The target was a DUF4440 domain-containing protein from Roseivirga.

Target sequence: MKYTFLFALISIFSACSSPVENIEQETKAILEASKAFSQAYMDKDLEKQMTYYTDDIVNIPGNRPMLIGKEAVANYWRQSGNAKVIAHKSTPSELEIIGNMAKDYGYYEGRSVRDGDTTSFRGHYLITWKKGDDGQWRMSADMWAGLND

Starting minibinder: NDQQQIEFLLRRLRKYQGDDFDEDYWREYLEELFSDPEVRGFLPPSFFDQVEEAVEEGDDGDDAEMNRLLDKHLFPPR

Modelled complex:
């Protein structure tokens, strides 16, 4: 009877203040944002895709100069418009949250179609995430490079 | 010469991008790519070899192969 009340009190306090639960929640939120970005990319929904970047985003595509700011990044995605990405995902090798920032690196893979021809692609990435004042995680930097088999 | 390859790539990028094509941006980038050894070194020698071959073939070359070259090296998918 005494131990039953103690378990209830411990459960209440544990549910209210665990730093581990906050990291798990924030990790899930970043993974959901990454998945939603992949979906917008596949849908060719540029407006939606751009909502997953900070205003001061820097994209670093392999073999290209840095793309600084939302206008340059939007122009990059608009210019690649003849190919349609029909499958895409990012798989983190590590995702580390530090306050309102996160480091996320791993591998991406996908398929695209251009003029009826399907091409597979894969590579590795390094992303920094930033949690905005609105609670939304957005990429503040995204560097990627393709991998050859 | 490098100017022939730059003008060829500008024509292909215009075809590739349509109304979104920014000639001033691409000319500046390509001129740096061909003239600065550090920038040139970011692309494999095979890129430049394939562009040179495409210049020799002219506009009658395979659009699908050129588009794949542009996708791979100038518009890498993420």
């Amino acid at each position: 009877m005494k131990y039953t009340f103690l378990f209830a009190l411990i459960s209440i306090f544990s549910a209210c203040s665990s730093p581990v639960e906050n990291i798990e929640q924030e990790t899930k939120a970043i993974l959901e944002a990454s998945k939603a970005f992949s979906q917008a990319y596949m849908d060719k929904d540029l407006e939606k895709q751009m909502t997953y970047y900070t205003d001061d985003i820097v994209n670093i595509p392999g073999n290209r100069p840095m793309l600084i700011g939302k206008e340059a990044v939007a122009n990059y995605w608009r210019q690649s418009g003849n190919a349609k990405v029909i499958a895409h995902k990012s798989t983190p090798s590590e995702l580390e949250i530090i306050g309102n920032m996160a480091k996320d690196y791993g591998y991406y893979e996908g398929r695209s179609v251009r003029d009826g021809d399907t091409t597979s692609f894969r590579g590795h990435y390094l992303i920094t995430w930033k949690k905005g004042d609105d609670g939304q995680w957005r990429m503040s930097a995204d560097m990627w490079a393709g991998l050859n088999d | 010469n490098d100017q022939q390859q730059i003008e060829f790539l500008l024509r292909r990028l215009r075809k590739y991008q349509g109304d979104d094509f920014d000639e001033d941006y691409w000319r500046e980038y390509l001129e740096e790519l061909f003239s600065d050894p550090e920038v040139r070194g970011f692309l494999p020698p095979s890129f430049f070899d394939q562009v040179e071959e495409a210049v020799e073939e002219g506009d009658d070359g395979d659009d699908a192969e050129m588009n794949r070259l542009l996708d791979k090296h100038l518009f890498p998918p993420r």

All structures and effects on binding were computed rather than measured, and may be mistaken.

## Design 1

The binder received serine in place of Trp26, which lay against target Arg64, and tyrosine in place of Phe75, which met target Gln79. This ranked lower than the start, with no reliable pose. Losing the broad tryptophan ring may have mattered, but the changes could not be separated.

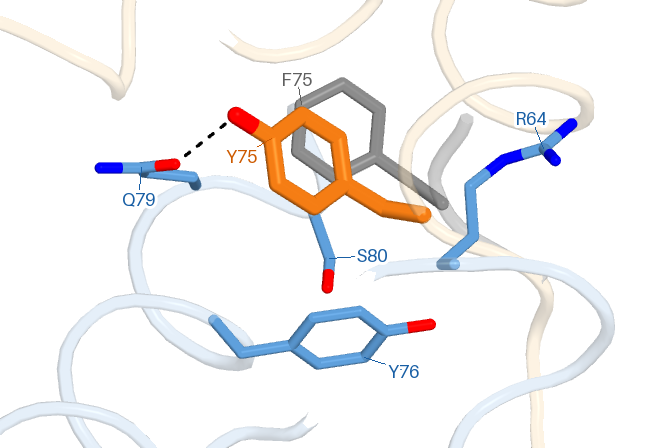
Tyrosine in place of Phe75 near target Arg64 and Gln79, with the old side chain gray, the new one orange and target residues blue. Each close-up shows one of several predicted models, with close polar atoms joined by dashes; only those that persist from model to model count as bonds in the text.

## Design 2

Arginine went in place of Gln4 and glutamine in place of Glu52, both lacking steady target contacts, with proline in place of Phe75, beside target Gln79. The calculation disfavored this set and left its placement uncertain. Proline may have overconstrained the binder's tail while removing an aromatic surface.

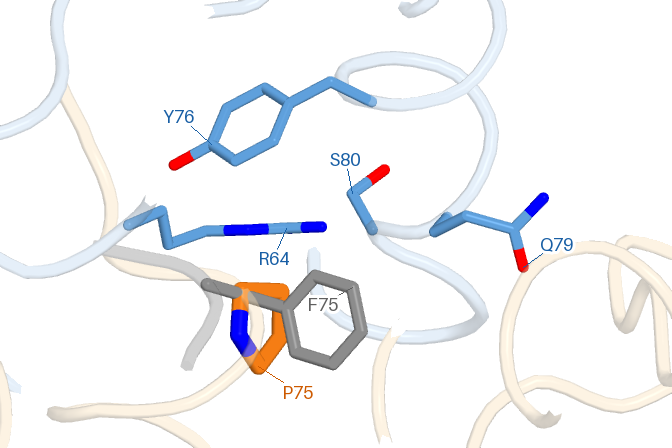
Proline in place of Phe75, with target Tyr76, Gln79 and Ser80.

## Design 3

This design put glutamate in place of Asp71, aspartate in place of Leu74 and tyrosine in place of Arg78. Asp71 had paired with target Arg114, and Leu74's backbone had hydrogen-bonded to target Arg64. The binder's terminal Arg78 had nestled against target Trp77 and Trp144 and formed a salt bridge with Asp142.

It was a poorer predicted binder, without a dependable pose. Neutral tyrosine could not reproduce that salt bridge, one plausible cost.

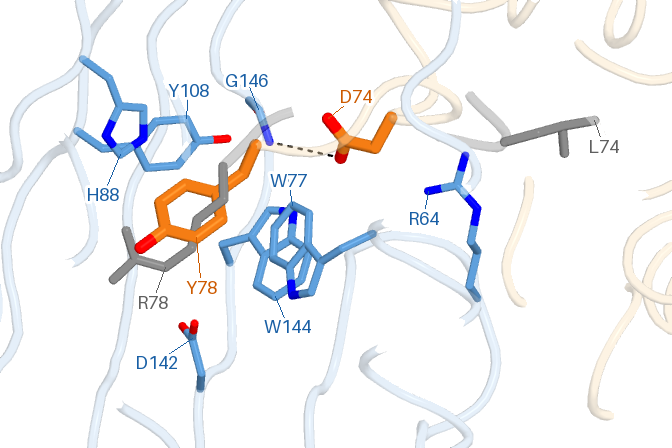
Tyrosine in place of Arg78 and aspartate in place of Leu74, with target Arg64, Trp77, Asp142 and Trp144.

## Design 4

The changes were proline in place of Gln17, glutamine in place of Ala64 and leucine in place of Pro77. Only Pro77 had steady target contacts, touching Phe121 and bonding through its backbone to Trp144. The design ranked lower and could not be placed confidently. Proline might have disturbed the first helix, or leucine loosened the tail.

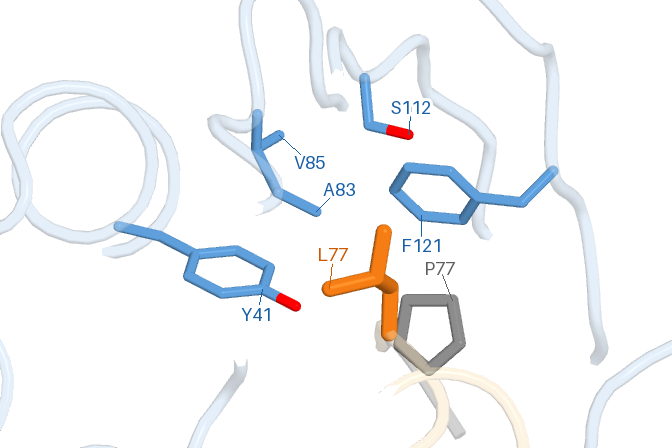
Leucine in place of Pro77, with target Tyr41, Ser112 and Phe121.

## Design 5

Aspartate went in place of Gln17, which had no regular target partner, and tyrosine in place of Phe75, next to target Gln79. The pair was predicted to strengthen binding, and this became the working design.

The pose shifted. Asp17 met target Gly81, and Tyr75 covered target Gln79 and Ser80. Binder Tyr25 and Trp26 also reached Gln79, while contacts with target Pro65 and Arg78, and one with Arg114, fell away. Closer packing around the target's Gln79 loop may have outweighed those losses, though neither change was tested alone.

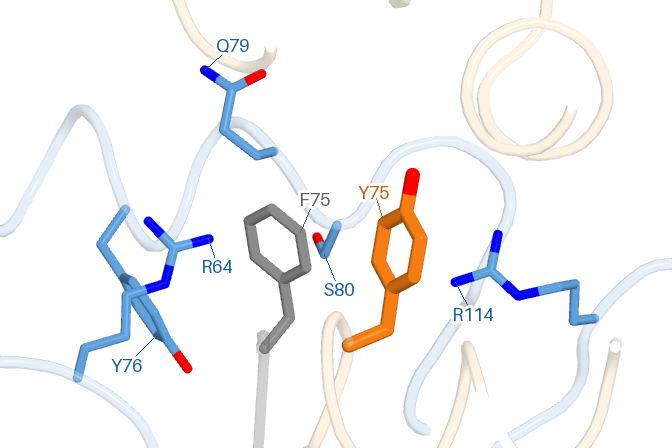
Tyrosine in place of Phe75, with target Gln79, Ser80 and Arg114.

## Design 6

Next came glutamine in place of Asp22, which grazed target Gln79, and tyrosine in place of Pro76, which rested on target Asn63 and Trp144. Predicted binding weakened greatly, and no trustworthy pose emerged. A compact, rigid proline probably suited this stretch of tail better than a bulky ring.

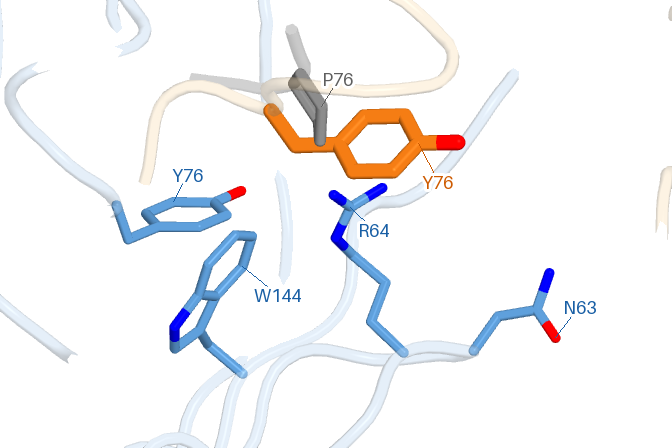
Tyrosine in place of Pro76, with target Asn63 and Trp144.

## Design 7

The binder took serine in place of Gly41 and phenylalanine in place of Met66, neither steadily touching the target, plus phenylalanine in place of Tyr75, against target Gln79 and Ser80. It ranked lower than the working design. Phe75 kept both contacts, positions 41 and 66 still had none, and binder Tyr16 gained a hydrogen bond to target Arg114. The contacts did not explain the decline.

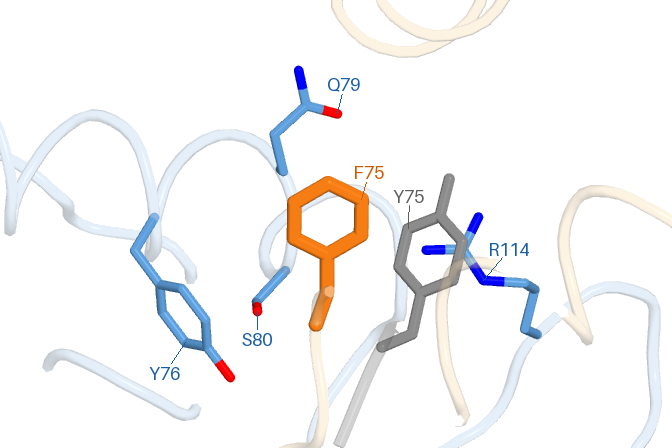
Phenylalanine in place of Tyr75, with target Gln79, Ser80 and Arg114.

## Design 8

Tyrosine went in place of His73, whose backbone bonded to target Asn63, and phenylalanine again in place of Tyr75, on target Gln79 and Ser80. The calculation strongly disfavored the pair.

Phe75 held its contacts, but Tyr73 only brushed Asn63. Binder Pro76 and Val39 also left target Asn63 and Pro65, respectively. The larger ring at 73 may have unsettled the fit along this target loop.

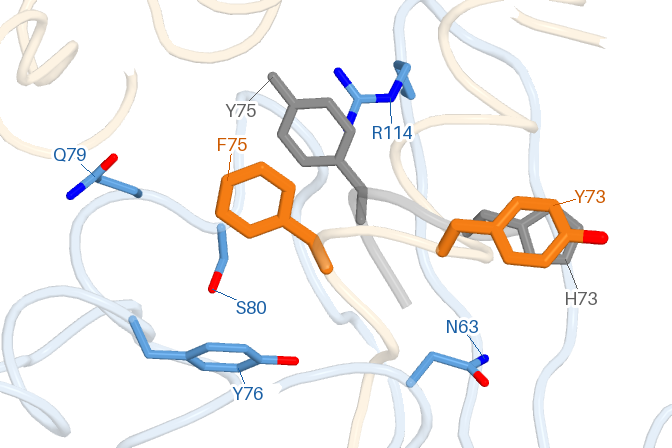
Phenylalanine in place of Tyr75 and tyrosine in place of His73, with target Asn63, Gln79 and Ser80.

## Design 9

This design used arginine in place of Lys72, which had no steady contact, and histidine in place of the binder's Arg78, which sat among target aromatic rings and paired with Asp142. It was a much poorer predicted binder.

Arg72 skimmed target Asn63 and Asn148. His78 retained the backbone bonds to target Tyr41 and His88, but offered Asp142 a hydrogen bond instead of a salt bridge. Shorter and mostly uncharged, histidine probably suited the pocket less well. Binder Tyr25 and Trp26 also lost target Gln79.

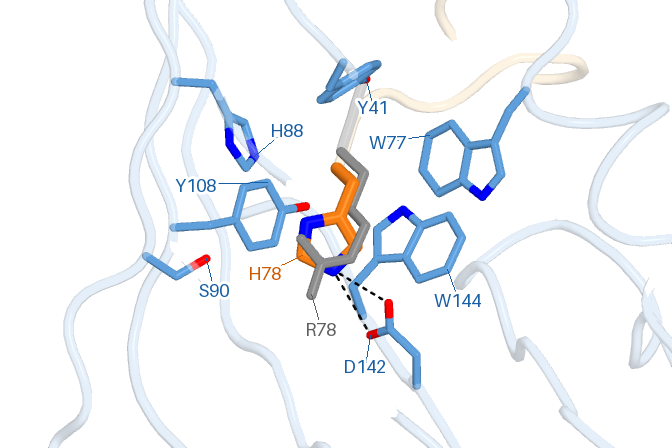
Histidine in place of Arg78, with target Tyr41, Trp77, His88, Asp142 and Trp144.

## Design 10

Serine went in place of Tyr16, leucine in place of Tyr25 and tryptophan in place of Phe42. On the target, Tyr16 had engaged Asn82 and Arg114, Tyr25 had hydrogen-bonded to Arg64 and touched Asn75 and Gln79, and Phe42 had covered Asn63 through Pro65.

The design ranked far lower. Trp42 kept its partners, but Ser16 made only a hydrogen bond to Arg114, and Leu25 retained only Asn75. Losing the reach of both tyrosines was a likely cost.

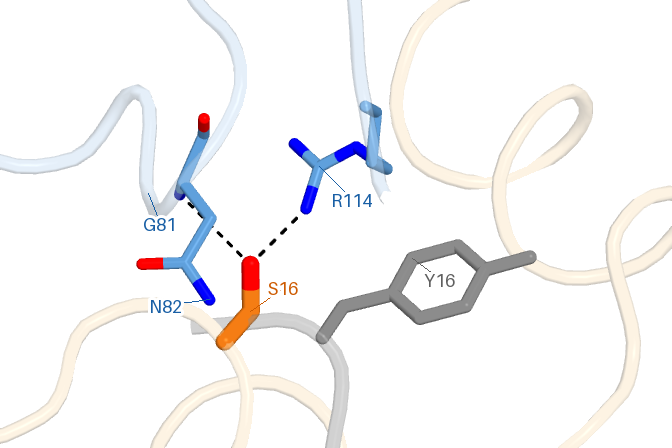
Serine in place of Tyr16, with target Gly81, Asn82 and Arg114.

## Design 11

The changes were asparagine in place of Asp17, which touched target Gly81, and glutamate in place of Asp20, which just reached it. They were predicted to diminish binding.

Asn17 moved to target Gln79, and Glu20 met target Arg78. Binder Tyr25 and Trp26 lost their packing on Gln79, suggesting that the new contacts came at the expense of a better fit for those rings.

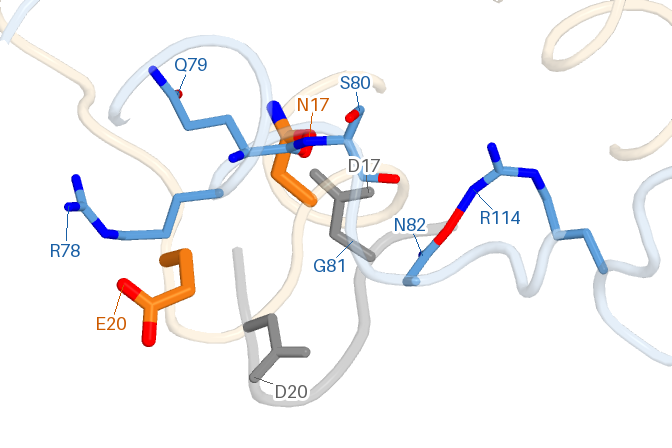
Asparagine in place of Asp17 and glutamate in place of Asp20, with target Arg78, Gln79 and Gly81.

## Design 12

Asparagine went in place of both Tyr25 and Lys72, and tyrosine in place of His73. Tyr25 had contacted target Arg64, Asn75 and Gln79, His73 had bonded to target Asn63, and Lys72 had no steady partner. The result ranked much lower, with its pose unresolved. Asparagine was probably too short to span Tyr25's partners, and Tyr73 may have added to the cost.

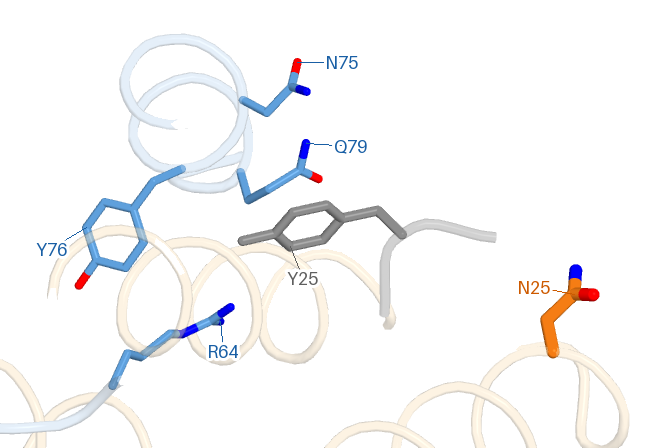
Asparagine in place of Tyr25, laid onto the earlier design's pose, with target Arg64, Asn75 and Gln79.

## Design 13

The binder received glutamate in place of Lys15, which lacked steady contacts, and glutamine in place of Leu74, which lightly touched target Asn63 and Arg64. Predicted binding diminished sharply, and no reliable pose was found. Such sparse contacts offered little explanation, though leucine might have supported the binder's own fold.

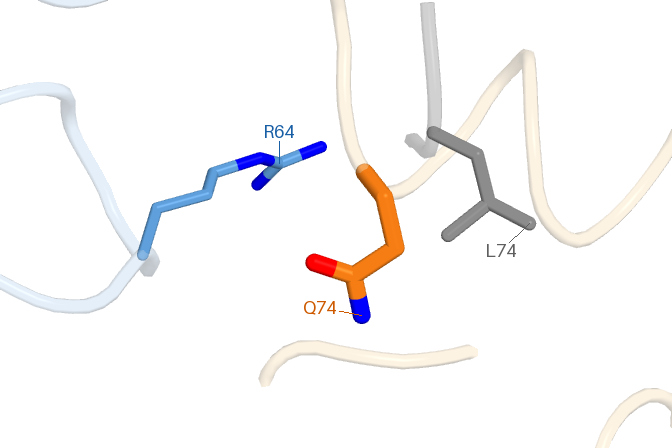
Glutamine in place of Leu74, beside target Arg64.

## Design 14

This design put leucine in place of Tyr25, phenylalanine in place of Trp26 and asparagine in place of the binder's Arg78. Both rings had met target Gln79, Tyr25 had also bonded to target Arg64, and the arginine had paired with target Asp142.

The calculation disfavored it. Leu25 and Phe26 still reached Gln79, but the Arg64 bond was gone, and Asn78 made only glancing contacts. Short, neutral asparagine seemed unable to fill the pocket or complement its charge.

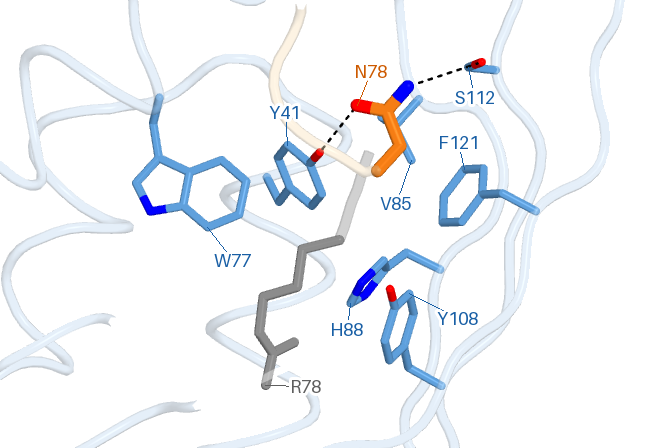
Asparagine in place of Arg78, with target Tyr41, His88, Tyr108 and Phe121.

## Design 15

Leucine went in place of Asp17, beside target Gly81. Phenylalanine went in place of both Met66, without steady contacts, and Tyr75, on target Gln79 and Ser80. This was a far better predicted binder and became the working design.

Leu17 and Phe75 both touched Gly81, while Phe66 stayed off the target. The backbones of binder Asp20 and Asp22 bonded to Gln79, and binder Arg78 traded target Tyr108 for Phe37. Leucine may have lain against glycine more comfortably than a charged aspartate. Design 7 had shared both phenylalanines, which pointed toward Leu17, but its additional Ser41 prevented a clean comparison.

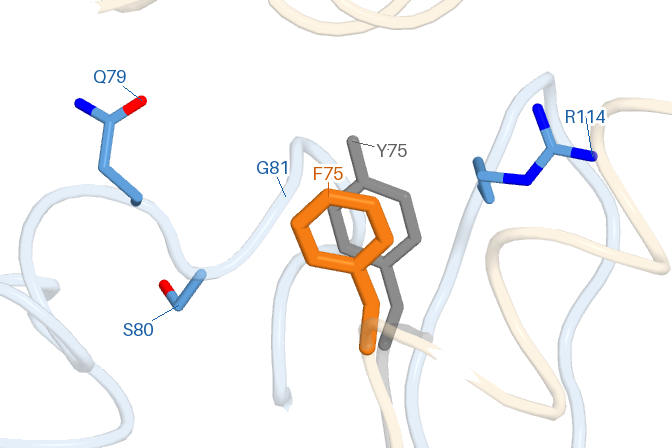
Phenylalanine in place of Tyr75, with target Gln79, Ser80 and Gly81.

## Design 16

The changes were isoleucine in place of Val39, histidine in place of Phe42 and lysine in place of Leu43. On the target, Val39 had touched Pro65, Phe42 had covered Asn63 through Pro65, and Leu43 had grazed Asn63.

The set was predicted to weaken binding greatly. Lys43 bonded to Asn63's backbone, but Ile39 lost contact and His42 scarcely reached Asn63. Binder Leu17 also left target Gly81. One new bond apparently could not replace the nonpolar packing.

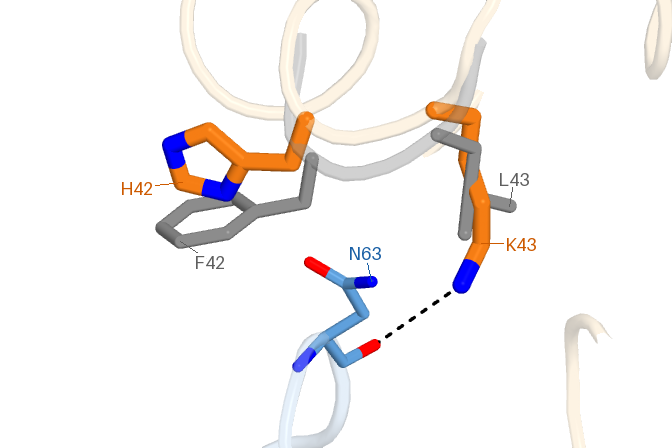
Histidine in place of Phe42 and lysine in place of Leu43 near target Asn63, with the old binder laid onto the new pose.

## Design 17

Phenylalanine went in place of Tyr16, glutamate in place of Asp22 and tyrosine in place of Phe42. Their target partners had been Gly81, Asn82 and Arg114 for Tyr16, Gln79 for Asp22, and Asn63 through Pro65 for Phe42.

The design ranked far lower. Tyr42 kept its contacts, but Phe16 retained only Arg114, and Glu22 touched Gln79 without the backbone bond. A looser hold on the target's Gln79 loop was a plausible cause.

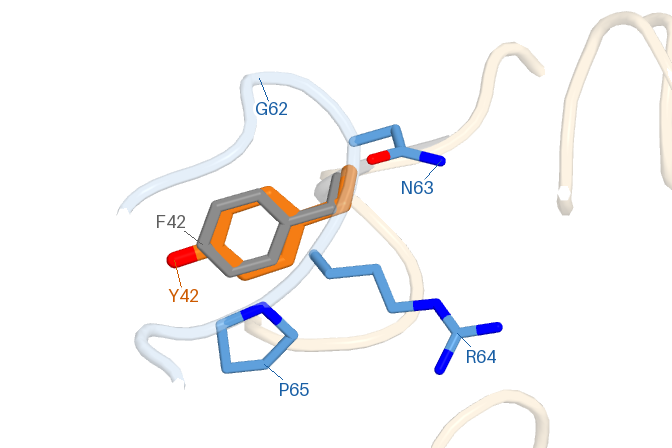
Tyrosine in place of Phe42, with target Asn63, Arg64 and Pro65.

## Design 18

The binder took alanine in place of Val39, phenylalanine in place of Leu74 and lysine in place of Pro77, which had touched target Pro65, Asn63 (lightly) and Phe121, respectively. The calculation strongly disfavored the combination.

Ala39 lost its contact. Phe74 gained a backbone bond to target Arg64, and Lys77 gained others to target Tyr108 and Trp144. However, lysine brought a positive charge close to target Arg114, and repulsion or a less rigid tail may have outweighed those gains.

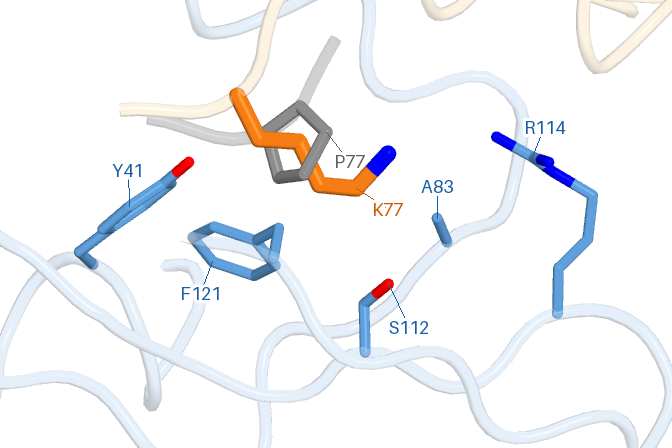
Lysine in place of Pro77, with target Ser112, Arg114 and Phe121.

## Final design

Design 15 was the best overall and ranked far higher than the start, with a confidently modelled interface. It differed only by leucine in place of Gln17 and phenylalanine in place of Met66.

Final sequence: NDQQQIEFLLRRLRKYLGDDFDEDYWREYLEELFSDPEVRGFLPPSFFDQVEEAVEEGDDGDDAEFNRLLDKHLFPPR

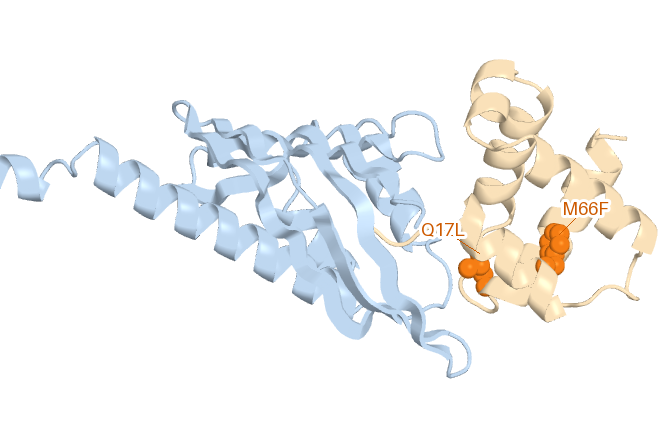
The final complex, with the target pale blue, the binder pale orange and side chains that differ from the start as orange spheres.

## What the predictions favored

The predictions favored a long, positive side chain at binder position 78, among target Phe37, Tyr41, Trp77 and Trp144 and paired with Asp142. Rigid prolines at 76 and 77 led into it, and acidic Asp71 complemented target Arg114.

Around target Gln79 through Asn82, they favored nonpolar Leu17, aromatic rings at 16, 25, 26 and 75, and backbone bonds from Asp20 and Asp22. Tyr25 also hydrogen-bonded to target Arg64. Along target Asn63 through Pro65, they favored nonpolar Val39 and Phe42, with His73 supplying a backbone bond.

Disfavored designs included those that replaced the terminal arginine or either tail proline, shrank Tyr16 or Tyr25, made positions 42 or 74 more polar, put tyrosine at 73, or placed positive charge near target Arg114. Because every design combined changes, these preferences for individual positions remained inferences.